# Fitting a nanobody to a bacterial HIT domain protein

A protein surface made of loop and a little helix poses a mixed chemical problem. Its aromatic side chains offer nonpolar area to cover, but the backbone between them is polar, and burying it without hydrogen-bond partners is costly. A nanobody faced such a site here, on a bacterial HIT domain-containing protein.

Target sequence: MSPLDPRLGADTLSLGTVYGSRLLLMNNALLPWFILVPDTPHIELFELPAAQQSALLTAVNALSELLKTDLAAQKINVATIGNVVAQLHVHVVGRREDDFCWPGVVWGWGTQQRRAYAPDEATRIAAVVRTRLGTAFEPL

Starting nanobody: QLQLVESGGGLVQAGGSLRLSCTASGSTFIMGWFRQGPGKEREFVAYINSVTGRIYYADSVKGRFTISRDNAKNTLYLQMNSLKSEDTAVYYCAAQENVYSETVVWGKGTRVTVSS

Predicted complex (target, then binder):
């Protein structure tokens, strides 16, 4: 499995894997923000084998539905950027019209205004993921 | 390029008040204050979201600090009342220029020292 870039690891909590991709939780409890990191040396989505692209999109859609259903999101933001960390990673972010940076993107202010998850909060998020995704989710 | 200039820092006795100012060279989407105390990491203090009008405060300053903005002057204010020694820090103005910005612009900071 490709090693995780330290900069992705430093700001996140690792939850496990979903459809073959690492599942990270951005350590900012102000809004629910997942990151998927596929197992690949490639840095671009188009470089992935078709089966891996399909699995990654399945994971994105499953997390998006979970965010709307279980974590009170009103809108989902999905993005892959890579200008700072080149390792391919996909953001799946639950948004609300009352969240702290609406209607702006979270990649500006959202990287500076943070509240770390308490351990019980992070455990509850992981439990929601396990319940919704079942065997597709492999916890740490 | 957006620039931020802070002013108003100084020495004040515990229980006293100071007002910080931050003037932006252009429009901002979110504008606010962070601070870094001796031996501590930088922490959020307060901000204004200019699109929604929402104001947020860190719990440690709620009820004592008031953030406000003069849109005509592109100037952000932080009124700090009932100051405590733990409020001693370098205070940084920060801004996100527009809703699509992926970065935050920082001022150089202004020092606030609260003496007992």
């Amino acid at each position: 499995m490709s090693p995780l870039d330290p900069r992705l690891g430093a700001d996140t909590l690792s939850l496990g894997t979903v459809y073959g991709s690492r599942l990270l939780l951005m350590n900012n409890a102000l809004l629910p923000w997942f990151i998927l990191v596929p197992d690949t040396p490639h840095i671009e989505l188009f470089e992935l084998p078709a089966a891996q692209q399909s699995a990654l999109l399945t994971a994105v859609n499953a997390l998006s539905e979970l965010l709307k259903t279980d974590l009170a999101a009103q809108k989902i933001n999905v993005a892959t950027i890579g200008n700072v960390v080149a390792q391919l990673h996909v953001h799946v972010v639950g948004r609300r019209e009352d969240d702290f940076c609406w209607p702006g993107v979270v990649w500006g202010w959202g990287t500076q205004q943070r509240r770390a998850y308490a351990p019980d909060e992070a455990t509850r998020i992981a439990a929601v993921v396990r319940t919704r995704l079942g065997t597709a989710f492999e916890p740490l | 390029q957006l620039q931020l200039v802070e002013s108003g820092g100084g020495l004040v006795q515990a229980g006293g008040s100071l007002r910080l100012s931050c003037t932006a060279s252009g429009s901002t989407f979110i504008m606010g204050w962070f601070r870094q105390g001796p031996g501590k990491e930088r922490e959020f203090v307060a901000y204004i979201n200019s699109v929604t009008g929402r104001i947020y405060y860190a719990d440690s300053v709620k009820g004592r600090f008031t953030i406000s903005r003069d849109n005509a002057k592109n100037t952000l204010y932080l009124q700090m009342n009932s100051l405590k020694s733990e409020d001693t820090a370098v205070y940084y103005c920060a801004a996100q220029e527009n809703v699509y910005s992926e970065t935050v612009v920082w001022g150089k900071g202004t020092r606030v020292t609260v003496s007992s």

All structures were computed, and each substitution's effect was inferred from the predicted interface rather than measured. Numbering is sequential along each chain and follows no antibody scheme.

In the starting model, binder residues F29, V51 and T52 lay against the target loop at W102, P103 and G104. Binder Y47 and N49 hydrogen-bonded to that loop's backbone, while binder I30, F34, A94, Q96 and V104 gathered around target W109.

## Trial 1: E102I

Predicted binding was essentially unchanged by E102I. Binder E102, in the third binding loop (CDR3), had only grazed target I81, N83, W107 and G108. Isoleucine settled against target W107 and G108, but binder V99 lost its contact with target G104 and its backbone hydrogen bond to target V105. The gain and losses may have cancelled, and the starting design was retained.

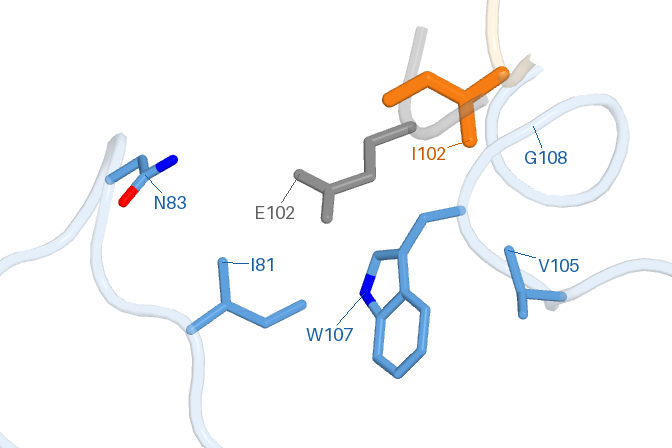
E102I, with the old side chain gray, the new one orange, and target residues including W107 and G108 blue. Throughout, dashed lines are the polar contacts of just the one model drawn; the text goes by what most predictions agree on, which may be fewer bonds.

## Trial 2: E102K and V104T

Together, E102K and V104T reduced predicted binding. Binder V104 had rested on target W109 and Q112, and threonine put a hydroxyl in place of one of its methyl groups, while lysine reversed the charge at binder position 102. Either could have been responsible, and the variant could not be placed reliably enough to tell.

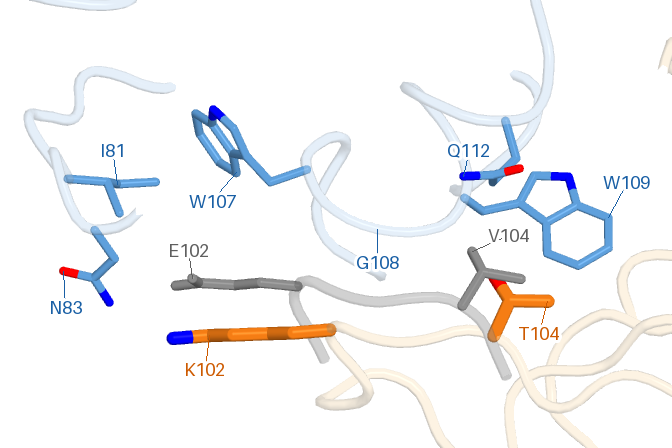
E102K and V104T near target W107, G108, W109 and Q112.

## Trial 3: Y56V and A94W

The pair Y56V and A94W came out far behind in the prediction. Binder Y56 had only brushed target Q113, whereas binder A94, at the base of CDR3, sat against target W109. A bulky indole might not fit where a methyl group had been, but no dependable pose emerged, and neither substitution was tested alone.

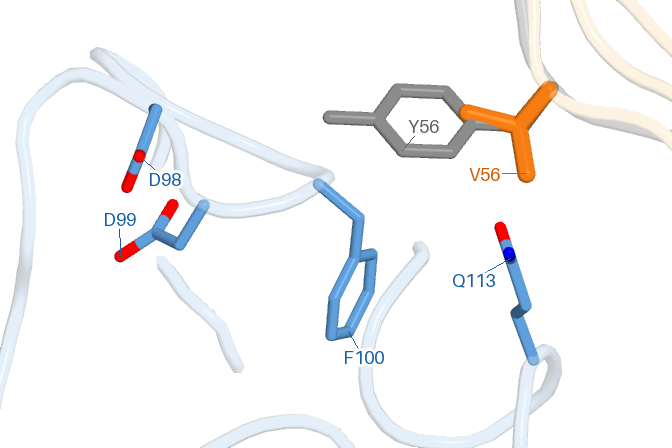
Y56V laid onto the earlier design's pose, with target D98, D99, F100 and Q113.

## Trial 4: E102S and V104E

Combining E102S with V104E was predicted to weaken binding greatly. Serine shortened a side chain that made little contact, while glutamate brought a charge to the position beside target W109 and Q112. The new contacts were uncertain. As in trial 2, polarity at binder position 104 was a plausible cause, confounded by a second substitution.

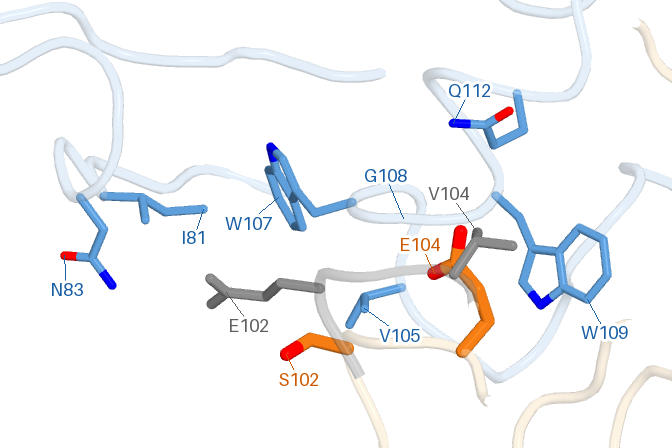
E102S and V104E beside target W107, G108, W109 and Q112.

## Trial 5: Q96Y

Q96Y improved predicted binding. Near the start of CDR3, the glutamine had touched target W109 and hydrogen-bonded to its backbone. Tyrosine kept both interactions, reached target C101 and G108, and added hydrogen bonds to the backbone of target V105 and G108. A ring with a polar tip seemed to suit this mixture of nonpolar surface and exposed backbone.

Elsewhere, binder F34 gained contact with target Q113, binder R42 hydrogen-bonded to target Q112, and binder E102 paired its backbone with that of target G108. Binder V99 let go of target G104 and V105, and binder V104 of target Q112. This variant became the best design so far.

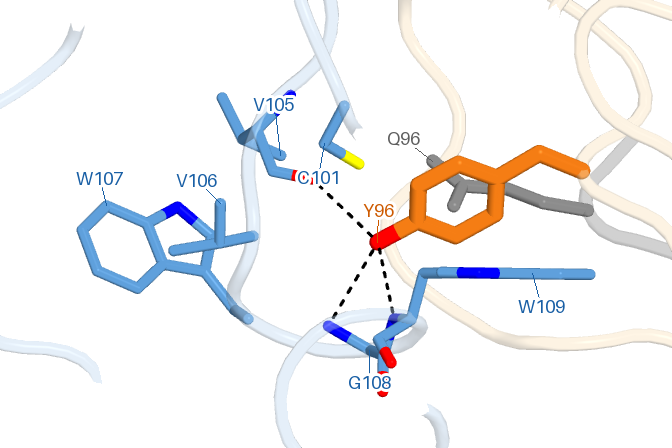
Q96Y among target C101, V105, G108 and W109.

## Trial 6: V51L and T52N

With V51L and T52N, predicted binding fell sharply. In the binder's second binding loop (CDR2), V51 had lain on target P103 and T52 on target W102. Both substitutions replaced compact, beta-branched side chains with longer ones, which may have spoiled a close fit against those rings. No trustworthy pose was available to separate their effects.

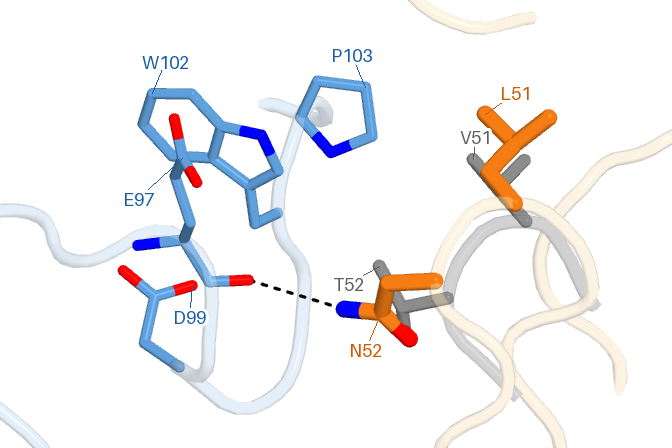
V51L and T52N next to target W102 and P103.

## Trial 7: T52W and A95I

T52W and A95I together were expected to hurt binding severely. Binder T52 had contacted target W102, and binder A95 had scarcely reached target W109. Added bulk could have crowded the interface or the nanobody itself, but the model did not settle on an arrangement, leaving the cause open.

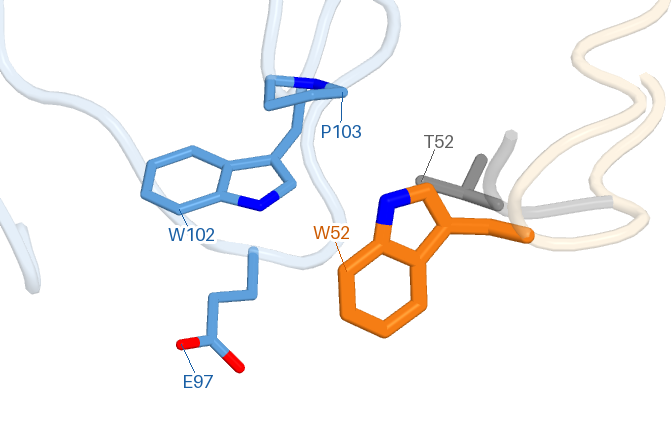
T52W laid onto the earlier design's pose, with target E97, W102 and P103.

## Trial 8: Y96D and E102I

The variant with Y96D and E102I came out ahead in the prediction. Aspartate retained contact with target G108 and W109 and the hydrogen bond to the W109 backbone, while giving up tyrosine's other interactions. Isoleucine lay on target W107, as the glutamate had, without the backbone bond to target G108.

That bond passed to binder S101, and binder V99 recovered its contact with target G104 and its backbone bond to target V105. The smaller residue at position 96 may have let CDR3 align better with the target backbone, although neither substitution was isolated in this background. Both were carried forward in the best design so far.

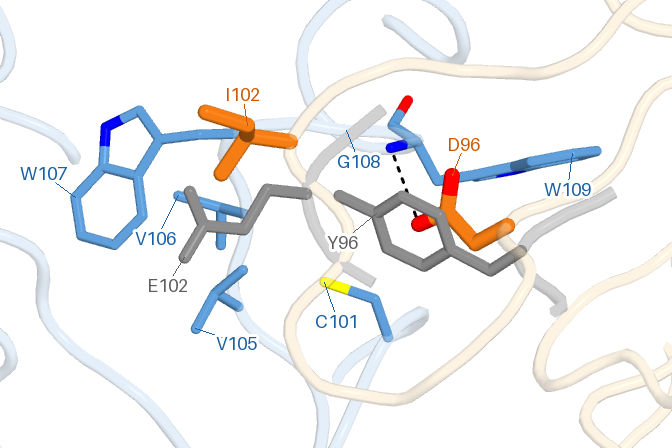
Y96D and E102I with target V105, W107, G108 and W109.

## Trial 9: Y47I

Y47I greatly reduced predicted binding. Binder Y47, at the start of CDR2, had touched target F100, W109 and Q113 and hydrogen-bonded to the F100 backbone. Isoleucine kept those neighbours, but its side chain could not make the bond.

Binder F29 also lost contact with target W102. Binder D96 left target G108 and exchanged its bond to the target W109 backbone for one to the side chain. A new bond from binder Y56 to the backbone of target D99 did not compensate. Tyrosine therefore appeared to help position the wider interface.

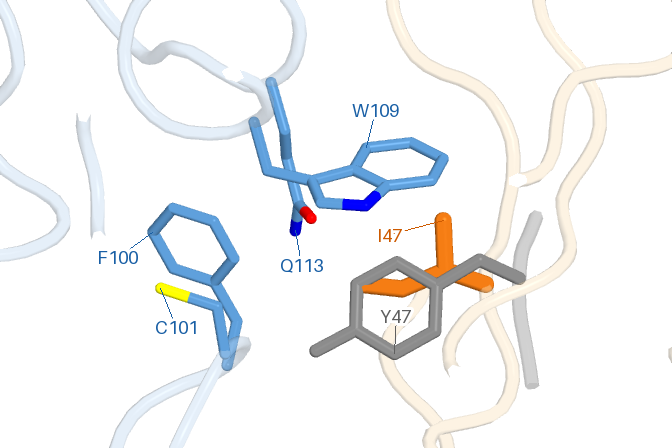
Y47I facing target F100, C101, W109 and Q113.

## Trial 10: I30V

I30V was predicted to weaken binding. In the first binding loop (CDR1), binder I30 had spanned target C101 and W109, whereas valine, one carbon smaller, reached only W109. Even this conservative substitution probably left a gap in the nonpolar packing.

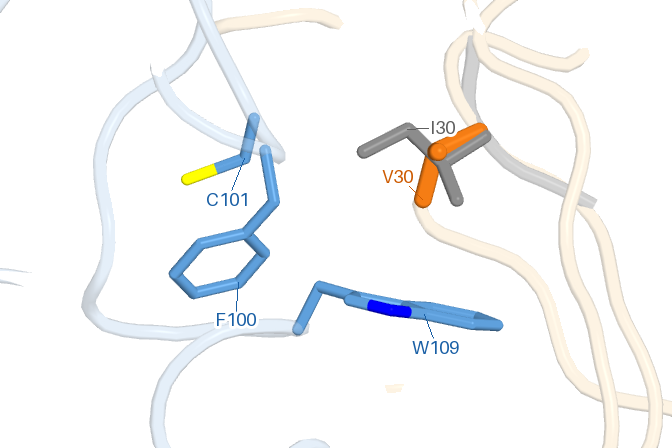
I30V beside target F100, C101 and W109.

## Trial 11: S101G

The prediction put S101G behind the best design so far. Binder S101 had formed a backbone-to-backbone hydrogen bond with target G108. Glycine only skimmed target V105 and G108, and binder D96 lost its G108 contact too. Glycine has the same backbone bonding groups as serine, so its greater flexibility was a likely reason for the loss.

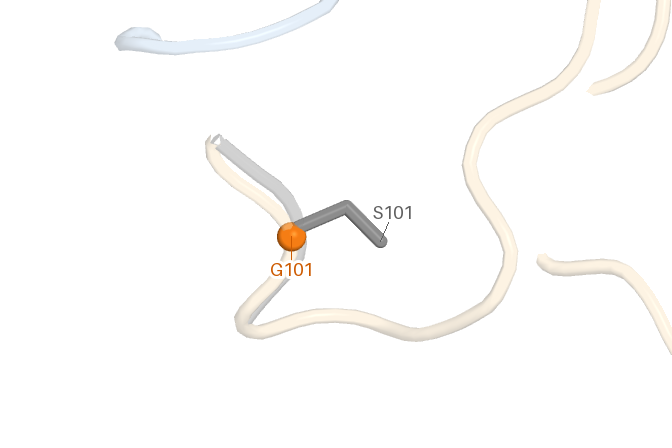
S101G, with no target residue close enough to be drawn.

## Trial 12: N49D

Predicted binding dropped steeply with N49D. Binder N49, in CDR2, had hydrogen-bonded to the backbone of target W102. Aspartate is nearly the same shape, but it is negatively charged and lacks the amide's hydrogen-bond donor, making it a poor partner for a backbone carbonyl. This explanation remained an inference, since the variant had no reliable pose.

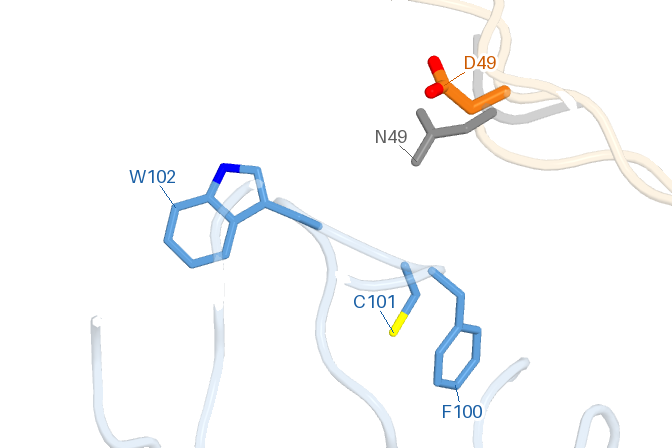
N49D laid onto the earlier design's pose, with target F100, C101 and W102.

## Trial 13: I102W

I102W came out far behind in the prediction. The binder's new tryptophan kept isoleucine's contact with target W107 and also reached target I81, while binder D96 lost contact with target G108. The large ring may have displaced CDR3, though these modest contact changes did not explain so large a decline.

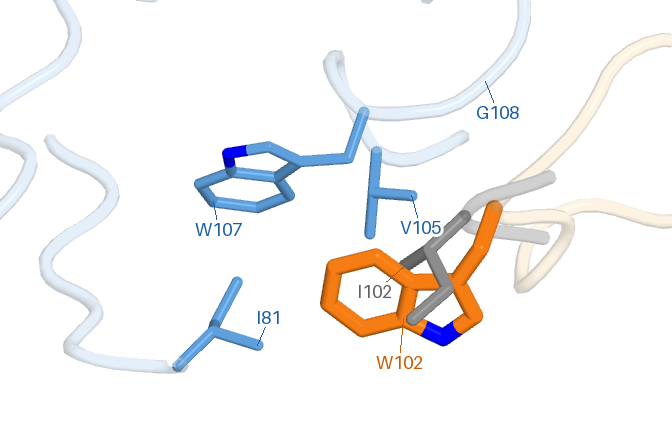
I102W near target I81, V105, W107 and G108.

## Trial 14: F29T and Y47F

Making F29T and Y47F together strongly reduced predicted binding. Binder F29, in CDR1, had covered target W102, P103 and G104, a stretch that threonine would struggle to span. Phenylalanine at binder position 47 kept the ring but lacked the hydroxyl for bonding to the target F100 backbone. With the complex poorly defined, either loss or both could have mattered.

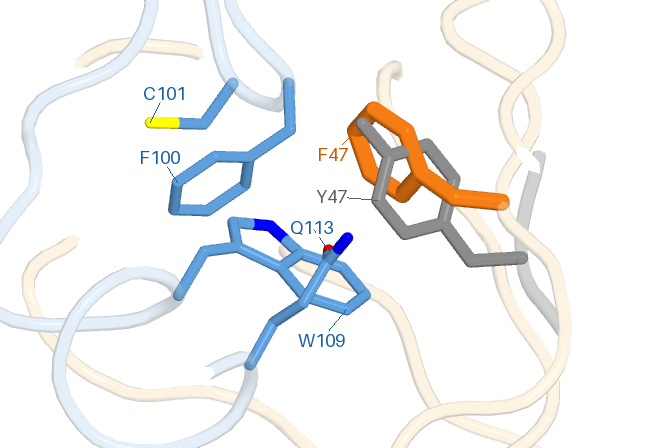
Y47F with target F100, C101, W109 and Q113.

## Trial 15: G32R

G32R was expected to hurt binding badly. Binder G32 sat just after CDR1, at the edge of contact with target W109. Its lack of a side chain probably left room for that tryptophan, which a long, charged arginine would crowd. The variant yielded no convincing pose to confirm this.

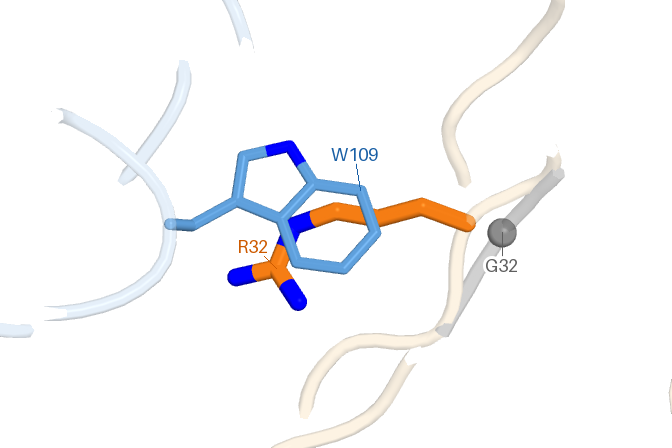
G32R laid onto the earlier design's pose, with target W109.

## Trial 16: S101M

A large loss of predicted binding followed S101M. Serine's backbone had bonded to target G108, and the methionine variant could not be positioned with confidence. Taken with S101G, this suggested that serine supported a local loop shape that was disturbed by either removing or enlarging the side chain.

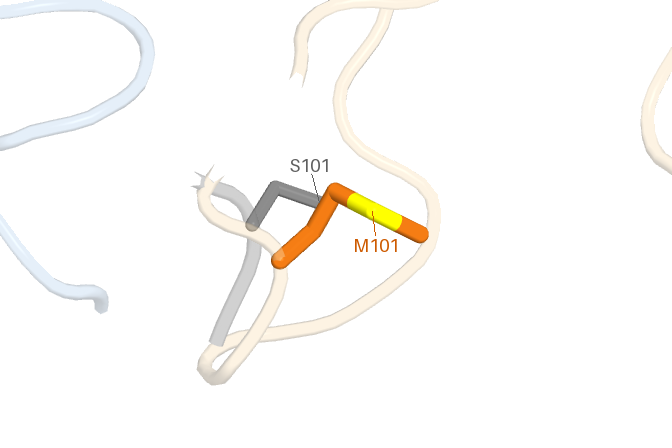
S101M, with no target residue near enough to appear.

## Trial 17: Y56N

Y56N was predicted to strengthen binding. At this position just beyond CDR2, neither tyrosine nor asparagine made a steady contact with the target. Nearby, the hydrogen bond to the target F100 backbone passed from binder Y47 to binder N49. The benefit may have come indirectly from a small shift of CDR2, though the contacts did not establish why it helped. Y56N joined the best design so far.

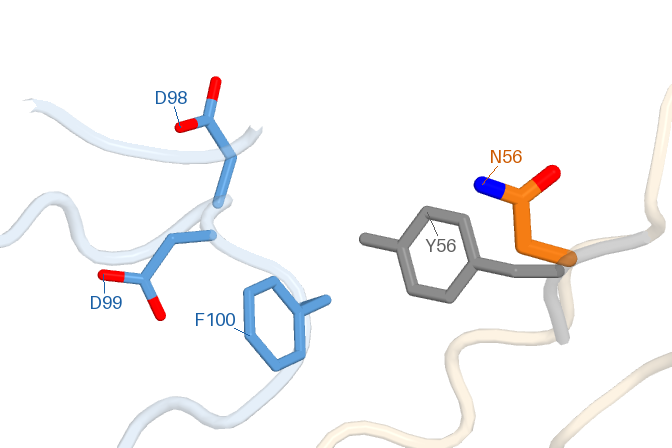
Y56N with target D98, D99 and F100.

## Trial 18: V104Y

With V104Y, predicted binding was much reduced. Binder V104, near the end of CDR3, had fitted against target G108 and Q112. Tyrosine may have been too large for that space, although its contacts could not be determined reliably. Valine stayed, having come out ahead of every variant that replaced it.

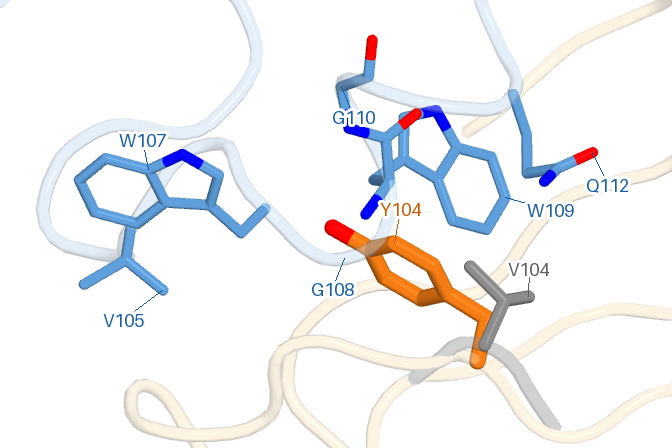
V104Y laid onto the earlier design's pose, with target G108, W109 and Q112.

## The final design

The best design overall came from trial 17 and was far ahead of the start in the prediction, with a confidently modelled interface. Relative to the starting nanobody, it carried Y56N, Q96D (by way of tyrosine) and E102I.

Final nanobody: QLQLVESGGGLVQAGGSLRLSCTASGSTFIMGWFRQGPGKEREFVAYINSVTGRINYADSVKGRFTISRDNAKNTLYLQMNSLKSEDTAVYYCAADENVYSITVVWGKGTRVTVSS

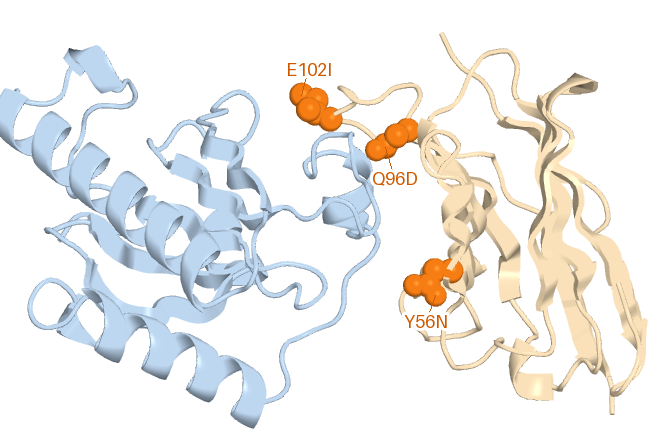
The whole final complex, with the target pale blue, the binder pale orange, and side chains that differ from the start as orange spheres.

## What this target wants from a binder

The predictions favored close packing around the target's rings. Binder I30, F34, Y47 and A94 surrounded target W109, with isoleucine preferred to valine at 30 and tyrosine to isoleucine at 47. The binder's aromatic F29 and compact V51 and T52 covered target W102 and P103, while binder I102 met target W107. Support for keeping binder residues 29, 51, 52 and 94 came only from their contacts and from paired substitutions, and F34 was never varied.

They also favored hydrogen bonds to the target backbone. These came from a neutral amide at binder position 49 to target F100 and W102, from a short polar residue at binder position 96 to target W109, and from the backbone of binder V99 and S101 to target V105 and G108. Asparagine was preferred to tyrosine at binder position 56, despite making no steady contact.

The binder changes to avoid, as modelled, were bulky residues at 32, 101, 102 and 104, glycine at 101, and a negative charge at 49. Overall, the predictions favored side chains that filled the available space while leaving the binder's loops aligned with the target backbone.